# Fitting a nanobody to a FimD/PapC C-terminal domain

A loop methionine marks this site on the target, a FimD/PapC C-terminal domain-containing protein. It offers a flexible, oily side chain and a backbone open to hydrogen bonding, beside strands bearing leucine and aromatic rings.

Target sequence: MPDNAEAVQSTQYATLTEGAIGYRKFNVIEGQKILATITLADNSYPPFGASVTNKSNKEVGIVSDKGFVYLAGINPLESLDVLWGDDTRCHIQLPEKIDGTMANVMLLPCK

Starting nanobody: EVQLVESGGGLVQAGGSLRLSCVASGITVSRSPLAWYRQPPGNERDWVATIFLEYISYADSVKGRFTVSRDNAKNTLYLQMNSLEPEDTATYYCWDYRDKIWGQGTLVTVSS

Backbone model:
Amino acid sequence: MPDNAEAVQSTQYATLTEGAIGYRKFNVIEGQKILATITLADNSYPPFGASVTNKSNKEVGIVSDKGFVYLAGINPLESLDVLWGDDTRCHIQLPEKIDGTMANVMLLPCK
Amino acid sequence: EVQLVESGGGLVQAGGSLRLSCVASGITVSRSPLAWYRQPPGNERDWVATIFLEYISYADSVKGRFTVSRDNAKNTLYLQMNSLEPEDTATYYCWDYRDKIWGQGTLVTVSS
Repeated sequence: MPDNAEAVQSTQYATLTEGAIGYRKFNVIEGQKILATITLADNSYPPFGASVTNKSNKEVGIVSDKGFVYLAGINPLESLDVLWGDDTRCHIQLPEKIDGTMANVMLLPCK
Repeated sequence: EVQLVESGGGLVQAGGSLRLSCVASGITVSRSPLAWYRQPPGNERDWVATIFLEYISYADSVKGRFTVSRDNAKNTLYLQMNSLEPEDTATYYCWDYRDKIWGQGTLVTVSS
């Protein structure tokens, strides 16, 4: 059973049943957080309020002015959907390396 | 025209506190992705913290000591610096990610 995010006080929870077996430690990894700019194929931006969702249909960000978005709960190599008007409009392929500090803005083309 | 003007720097003893201000014009601080950077003497600019909407991220070296906040009515970004150390000595800048504009900086000197 996967833990939900609130259950991942992971290092404190151990089911100790027998010496070598029965303990399973689930490290809940809060996804990474980035500041990004989303661009469309024509070099325009998604409209203000466009939703960004992962493949589990969880909203990981909402687009602001000029394509700027804070994305949270994302993982490397993950594919994201960008939606407005209740339609999926394009997709983002996240790279293998993600800087989770918000120090830099990632440029994310949406195709 | 976007402008960012930092103030509040000065000389402070180690362990002390300062609050820096960055007054913005031409942008709305509450909706803009902004950061604090610092440049120690003779060194490159180092990232300190970023704020965008309700989200804030800090460099490890300042976590727990520095706090970013905003006053939307004054269109001003703040950096509250507590438990200052000599290595915090630097010129502090605010940065606008969207327009790629730096402020002029405010000097903080932390004496031992």

That methionine is the target's Met102. Numbering runs sequentially along each chain, not by an antibody scheme. All structures and binding changes here are computed rather than measured. Each round makes one or more swaps in the parent, the best binder so far.

## CDR1 and CDR2 across the site

Q: Round 1 swaps serine 32 to isoleucine in CDR1 and tyrosine 55 to phenylalanine in CDR2. Ser32 has no lasting target contact, while Tyr55 rests on target Tyr70. What is the impact on binding strength?

A: Predicted strength increases, and both swaps are kept. Ile32 still has no steady partner, but Phe55 meets target Tyr70 and Met102. As the pose shifts, binder Arg31 gains a backbone hydrogen bond with target Ser64, binder Arg98 forms a salt bridge with target Asp65, and binder Tyr97 leaves target Leu35. A less polar ring may suit the methionine, though either swap could be responsible.

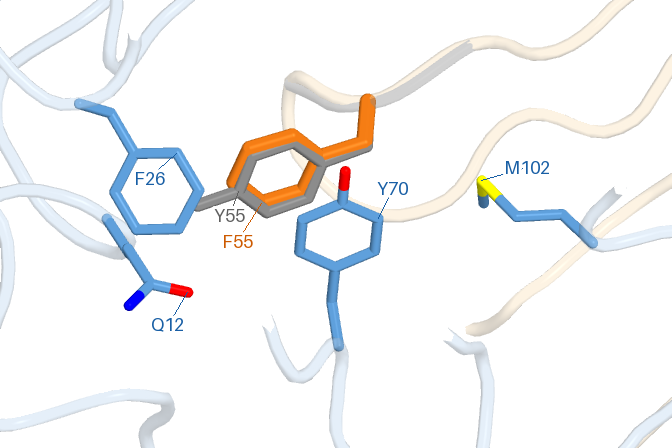
Tyrosine 55 to phenylalanine near target Tyr70 and Met102, the old binder overlaid on the new pose, with the old side chain gray, the new orange and target residues blue. Each close-up shows one of several predicted models, with close polar atoms joined by dashes; a bond that most other predictions lack is treated as absent in the text.

Q: Round 2 swaps proline 33 to glutamate and serine 57 to glycine. Pro33 lies against target Leu35 and Phe68; Ser57 touches target Met102 and hydrogen-bonds to Thr101's backbone. Would this help or hurt?

A: It is predicted to hurt badly, so the parent stays. No reliable pose emerges. A charge beside oily side chains is a plausible cause, though the swaps are not separated here.

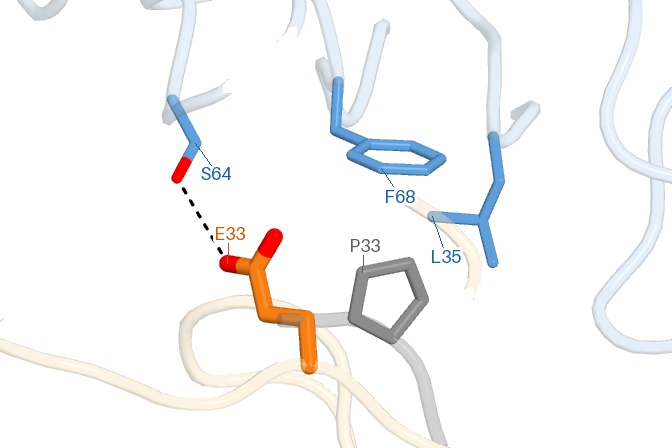
Proline 33 to glutamate near target Leu35, Ser64 and Phe68.

Q: Round 3 swaps phenylalanine 52 to tryptophan. This CDR2 ring nestles among the target's strand residues Leu35, Ser64, Phe68, Val69 and Tyr70. The claim is that the variant binds better: agree or disagree?

A: Disagree; modelled binding is far worse, and the swap is dropped. The binder cannot be placed with confidence, perhaps because the larger ring overfills a snug space.

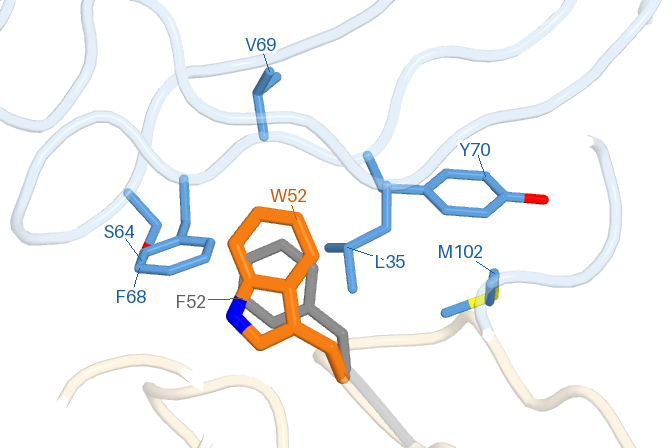
Phenylalanine 52 to tryptophan, overlaid on the parent's pose, among target Leu35, Phe68 and Tyr70.

## Along the methionine loop

Q: Round 4 swaps tyrosine 97 to phenylalanine in CDR3. Tyr97 contacts target Phe68, Ala103 and Val105 and hydrogen-bonds to the backbone of Met102 and Ala103. How does binding strength respond?

A: Computed strength is about unchanged, and the parent stays. In a shifted pose, Phe97 keeps target Phe68 and Val105 but loses Ala103 and the hydrogen bonds. Those bonds may only just repay the cost of taking the hydroxyl out of water.

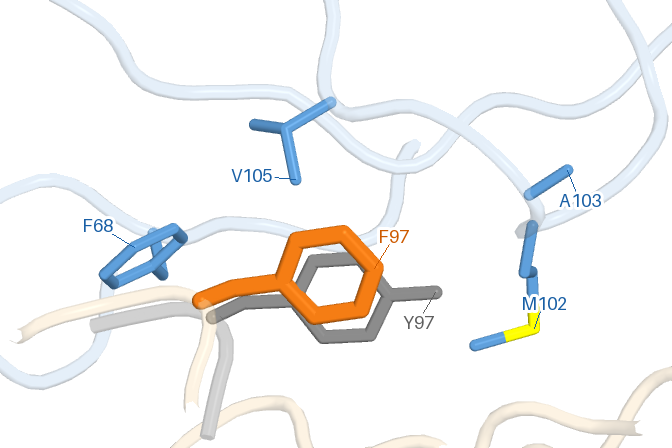
Tyrosine 97 to phenylalanine beside target Phe68, Met102, Ala103 and Val105.

Q: Round 5 swaps serine 57 to glycine alone. Ser57 leans on target Met102 and hydrogen-bonds to Thr101's backbone. Does that help or hurt the interaction?

A: It helps in the prediction, and Gly57 joins the parent. The pose moves, the hydrogen bond goes, and glycine only grazes target Met102. These contacts do not explain the gain; extra room or backbone freedom might. Glutamate now looks the likelier culprit in round 2.

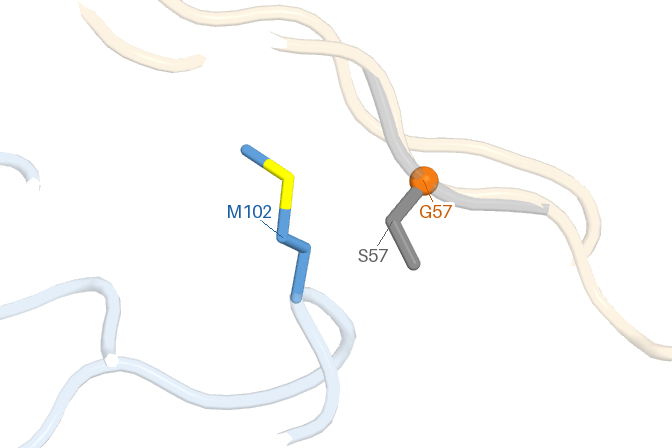
Serine 57 to glycine beside target Met102, the old binder overlaid on the new pose.

## The oily face of the strands

Q: Round 6 swaps phenylalanine 52 to proline and tyrosine 97 to tryptophan. Phe52 covers the target's strands around Leu35 and Tyr70, while Tyr97 spans target Phe68 and the methionine loop. Would you agree that this makes a better binder?

A: Disagree; it is expected to bind far worse, and neither swap is kept. With no trustworthy pose, the cause is uncertain. Proline removes a broad aromatic surface and constrains the backbone, while tryptophan may crowd the loop.

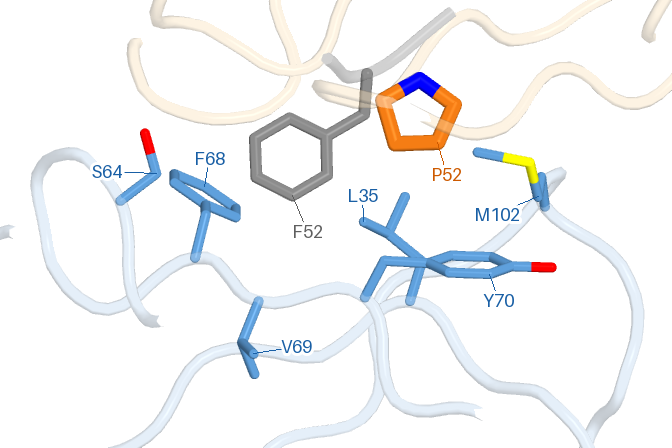
Phenylalanine 52 to proline, overlaid on the parent's pose, among target Leu35, Phe68 and Tyr70.

Q: Round 7 swaps proline 33 to isoleucine and phenylalanine 55 to isoleucine. Pro33 meets target Leu35 and Phe68, and Phe55 meets target Tyr70 and Met102. What happens to binding strength?

A: Predicted strength falls sharply, and the parent stands. No dependable pose is found. Both positions remain nonpolar, which suggests that shape matters: a branched chain may not replace a compact proline or a flat ring.

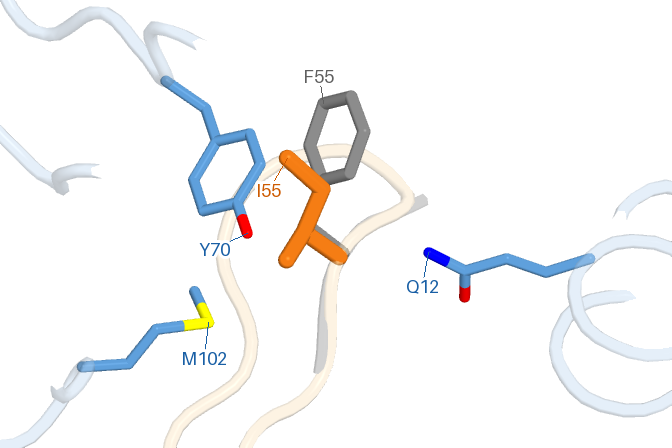
Phenylalanine 55 to isoleucine, overlaid on the parent's pose, near target Tyr70 and Met102.

## CDR2 and its neighbours

Q: Round 8 swaps phenylalanine 55 to tyrosine and glycine 57 to serine. Phe55 sits against target Tyr70 and Met102, and Gly57 brushes that methionine. Would restoring these starting residues help or hurt?

A: It hurts modelled binding, so Phe55 and Gly57 remain. The pose shifts, with Tyr55 keeping the same partners and Ser57 pressing on target Met102. Added hydroxyls may suit this oily spot less well, consistent with rounds 1 and 5.

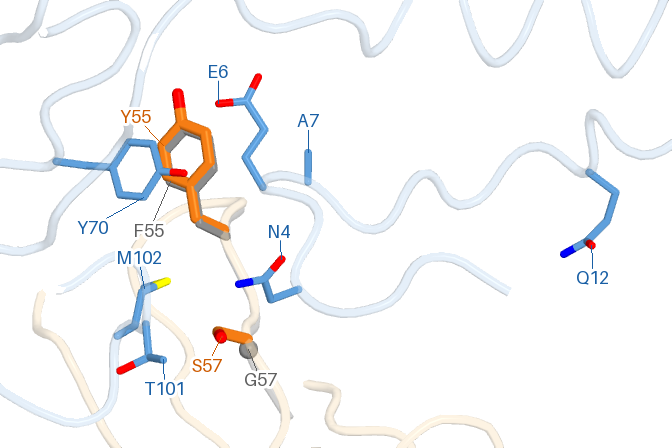
Phenylalanine 55 to tyrosine and glycine 57 to serine near target Tyr70, Thr101 and Met102.

Q: Round 9 swaps threonine 50 to methionine and isoleucine 56 to asparagine. Thr50 touches target Met102 and hydrogen-bonds to its backbone; Ile56 skims target Tyr13 and Met102. The variant is claimed to beat the parent: agree or disagree?

A: Disagree; computed binding is much worse, and both swaps are dropped. Met50 touches target Met102 without the hydrogen bond, and Asn56 has no steady partner. In the altered pose, binder Phe55 leaves Met102 and binder Tyr97 loses its bond to target Ala103. A long side chain replacing a small hydrogen-bonding one may unseat the binder from the loop.

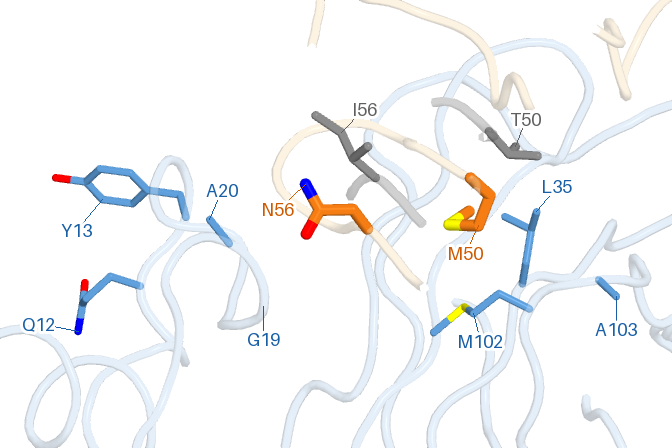
Threonine 50 to methionine and isoleucine 56 to asparagine near target Tyr13, Met102 and Ala103.

Q: Round 10 swaps proline 33 to leucine and leucine 53 to isoleucine. Pro33 rests on target Leu35 and Phe68, while Leu53 just reaches target Ser64. What is the effect on binding strength?

A: Expected strength drops steeply, leaving the parent in place. The pose is unresolved. Every variant replacing Pro33 fares badly, hinting that its rigid ring matters, although each carries a second swap.

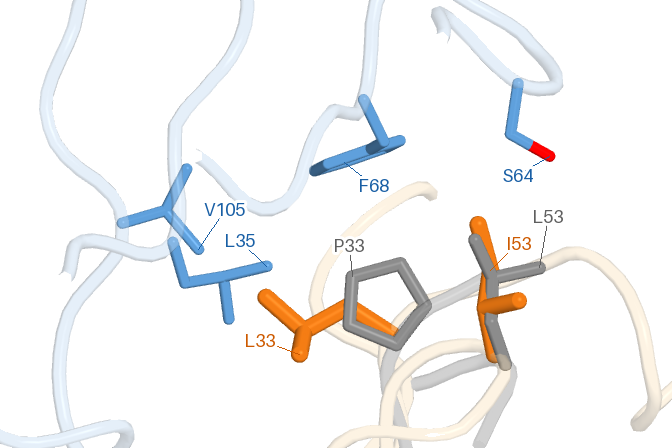
Proline 33 to leucine and leucine 53 to isoleucine, overlaid on the parent's pose, near target Leu35, Ser64 and Phe68.

## Around the target's Phe68

Q: Round 11 swaps tyrosine 58 to valine in CDR2 and arginine 98 to lysine in CDR3. Tyr58 has no stable target contact; Arg98 forms a salt bridge with target Asp65 and lies along Lys66 and Phe68. Help or hurt?

A: Neither, really, as predicted, and the parent stays. Val58 also lacks a partner. Lys98 keeps target Lys66 and Phe68, while binder Arg31 takes over the bridge to Asp65 in a shifted pose, possibly compensating.

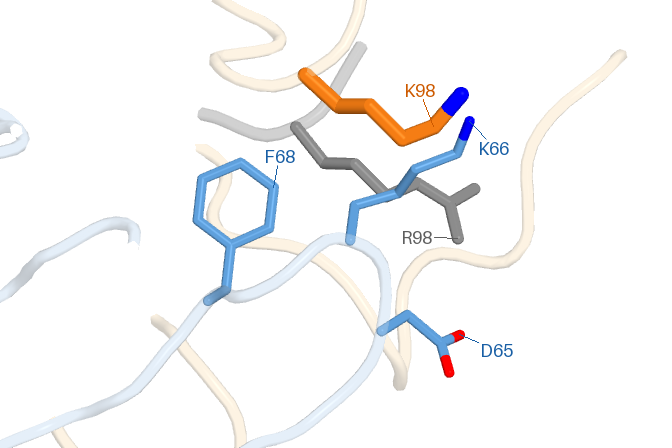
Arginine 98 to lysine beside target Asp65, Lys66 and Phe68.

Q: Round 12 swaps glycine 57 to glutamate and tyrosine 97 to threonine. Gly57 grazes target Met102; Tyr97 bonds to that loop's backbone and contacts target Phe68, Ala103 and Val105. Do you agree that binding improves?

A: Disagree; predicted binding is far worse, and the variant is discarded. The binder moves, with Glu57 touching target Thr101 and Met102 and bonding to the latter's backbone, and binder Asp99 pairing with target Lys66. Thr97 only skims target Leu35, Phe68 and Val105. Losing the ring, or forcing a charge against the loop, may outweigh the new bonds.

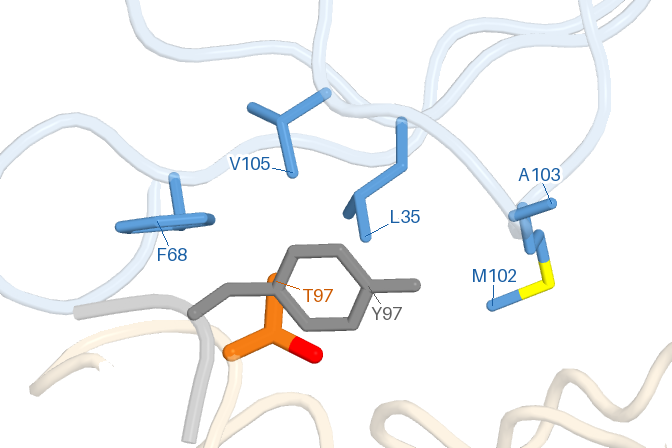
Tyrosine 97 to threonine near target Leu35, Phe68 and Val105.

Q: Round 13 swaps phenylalanine 52 to tyrosine. Phe52 is surrounded by target Leu35, Ser64, Phe68, Val69 and Tyr70. How does binding strength change?

A: Modelled strength decreases greatly, so Phe52 stays. Tyr52 keeps target Leu35 and Tyr70 and hydrogen-bonds to Ser64, but loses Phe68 and Val69. The pose shifts, and binder Tyr97 no longer nestles against target Ala103. Accommodating the hydroxyl seems to pull the ring from its seat.

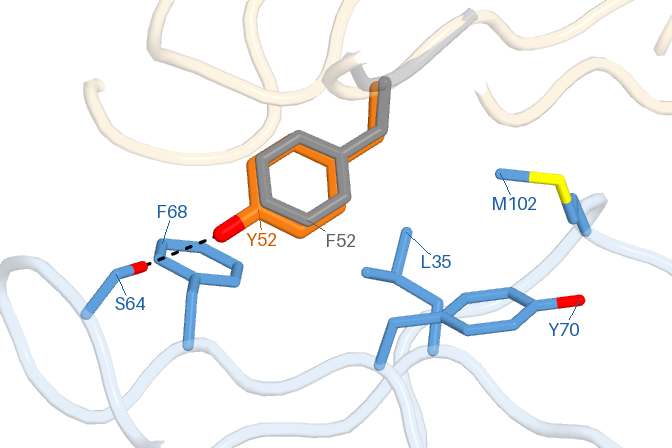
Phenylalanine 52 to tyrosine near target Leu35, Ser64 and Tyr70, the old binder overlaid on the new pose.

## The loop backbone and the charged edge

Q: Round 14 swaps threonine 50 to valine and isoleucine 56 to alanine. Thr50 holds target Met102 by contact and a backbone hydrogen bond; Ile56 lightly brushes target Tyr13 and Met102. Would the pair help or hurt?

A: It hurts computed binding severely and is not kept. No convincing pose appears. Valine is about threonine's size but lacks its hydroxyl, so the missing bond is a suspect, though Ala56 may contribute.

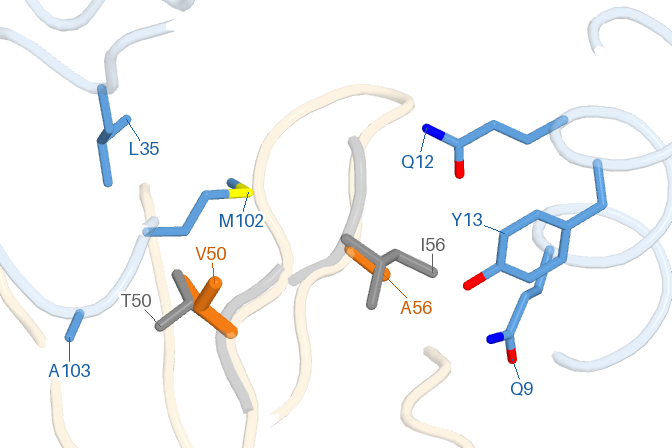
Threonine 50 to valine and isoleucine 56 to alanine, overlaid on the parent's pose, near target Tyr13 and Met102.

Q: Round 15 swaps tyrosine 97 to phenylalanine again, now alongside Gly57. Tyr97 still contacts target Phe68, Ala103 and Val105 and bonds to the loop backbone. The claim is tighter binding: agree or disagree?

A: Disagree; the prediction is about equal, and Tyr97 remains. The pose adjusts and Phe97 retains target Phe68 and Val105, again suggesting that the ring matters more than its hydroxyl.

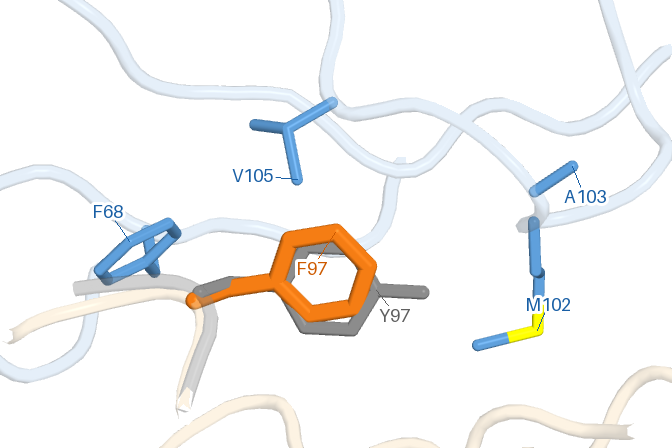
Tyrosine 97 to phenylalanine among target Phe68, Met102, Ala103 and Val105.

Q: Round 16 swaps isoleucine 56 to threonine and arginine 98 to glutamine. Ile56 skims target Tyr13 and Met102; Arg98 pairs with target Asp65 and touches Lys66 and Phe68. What is the impact on binding strength?

A: Predicted strength increases, and both swaps enter the parent. In the shifted pose, Thr56 grazes target Met102, Gln98 rests on target Phe68, and binder Arg31 bridges to target Asp65. Removing a positive charge beside target Lys66 may help, as may a polar residue at the lightly engaged position 56; neither is tested alone.

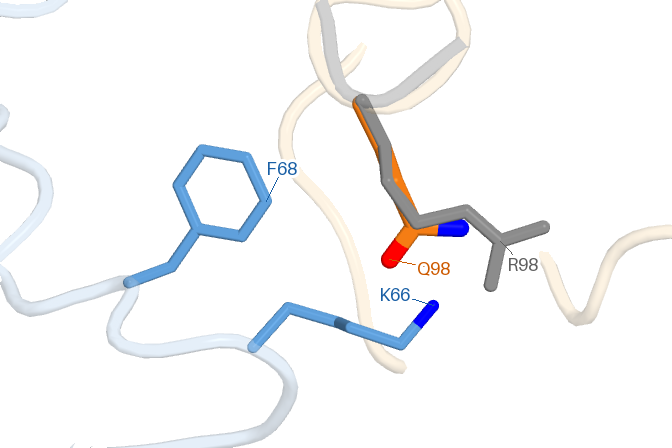
Arginine 98 to glutamine beside target Lys66 and Phe68, the old binder overlaid on the new pose.

Q: Round 17 swaps threonine 50 to asparagine. Thr50 sits against target Met102 and hydrogen-bonds to its backbone. Does this help or hurt?

A: It is expected to hurt greatly, so Thr50 stays. The binder's placement becomes uncertain. Asparagine can also hydrogen-bond, so threonine's particular reach and shape probably matter.

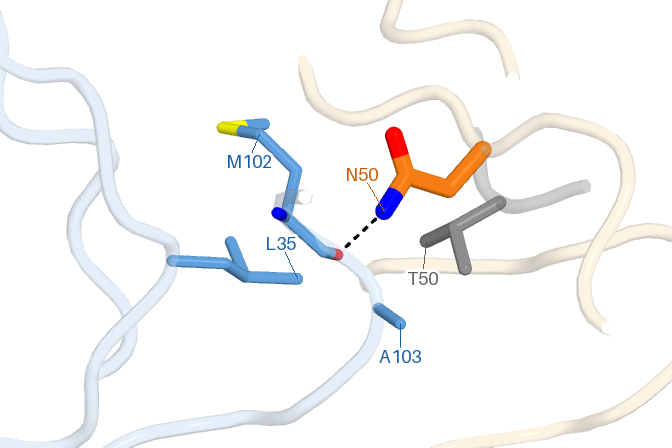
Threonine 50 to asparagine near target Leu35, Met102 and Ala103.

## The whole interface

The best design comes from round 16 and is predicted to bind far better than the start, with a confidently modelled interface. It carries Ile32, Phe55, Thr56, Gly57 and Gln98.

Final nanobody: EVQLVESGGGLVQAGGSLRLSCVASGITVSRIPLAWYRQPPGNERDWVATIFLEFTGYADSVKGRFTVSRDNAKNTLYLQMNSLEPEDTATYYCWDYQDKIWGQGTLVTVSS

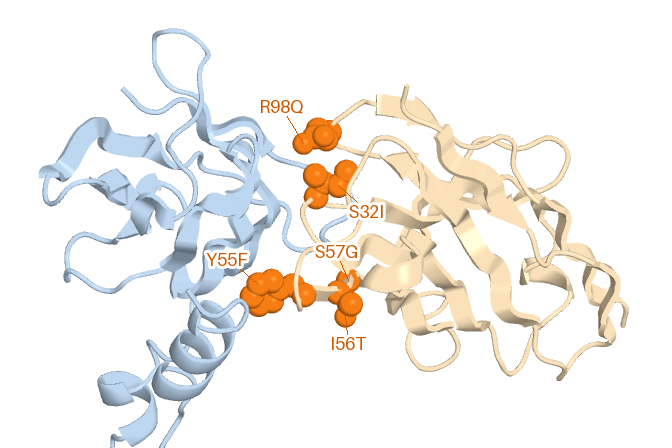
The final complex, with the target pale blue, the binder pale orange and side chains that differ from the start as orange spheres.

Against the target's strands, the predictions favor a compact proline at binder position 33 and phenylalanine at 52. Around target Met102, they favor threonine's short hydrogen-bonding side chain at binder position 50, a nonpolar ring at 55, glycine at 57, and tyrosine or phenylalanine at 97. The binder's framework residues Tyr37 and Trp47 also hold this loop but are never varied.

At the edge, the predictions favor binder Thr56 and Gln98 together, with Arg31 supplying the salt bridge to target Asp65. They disfavor enlarging the ring at 52 or giving it a hydroxyl, and replacing Thr50. On the less direct evidence of paired swaps, they also disfavor replacing Pro33 or removing the rings at 52, 55 and 97. Throughout, they tend to reward a close nonpolar fit over extra hydrogen bonds.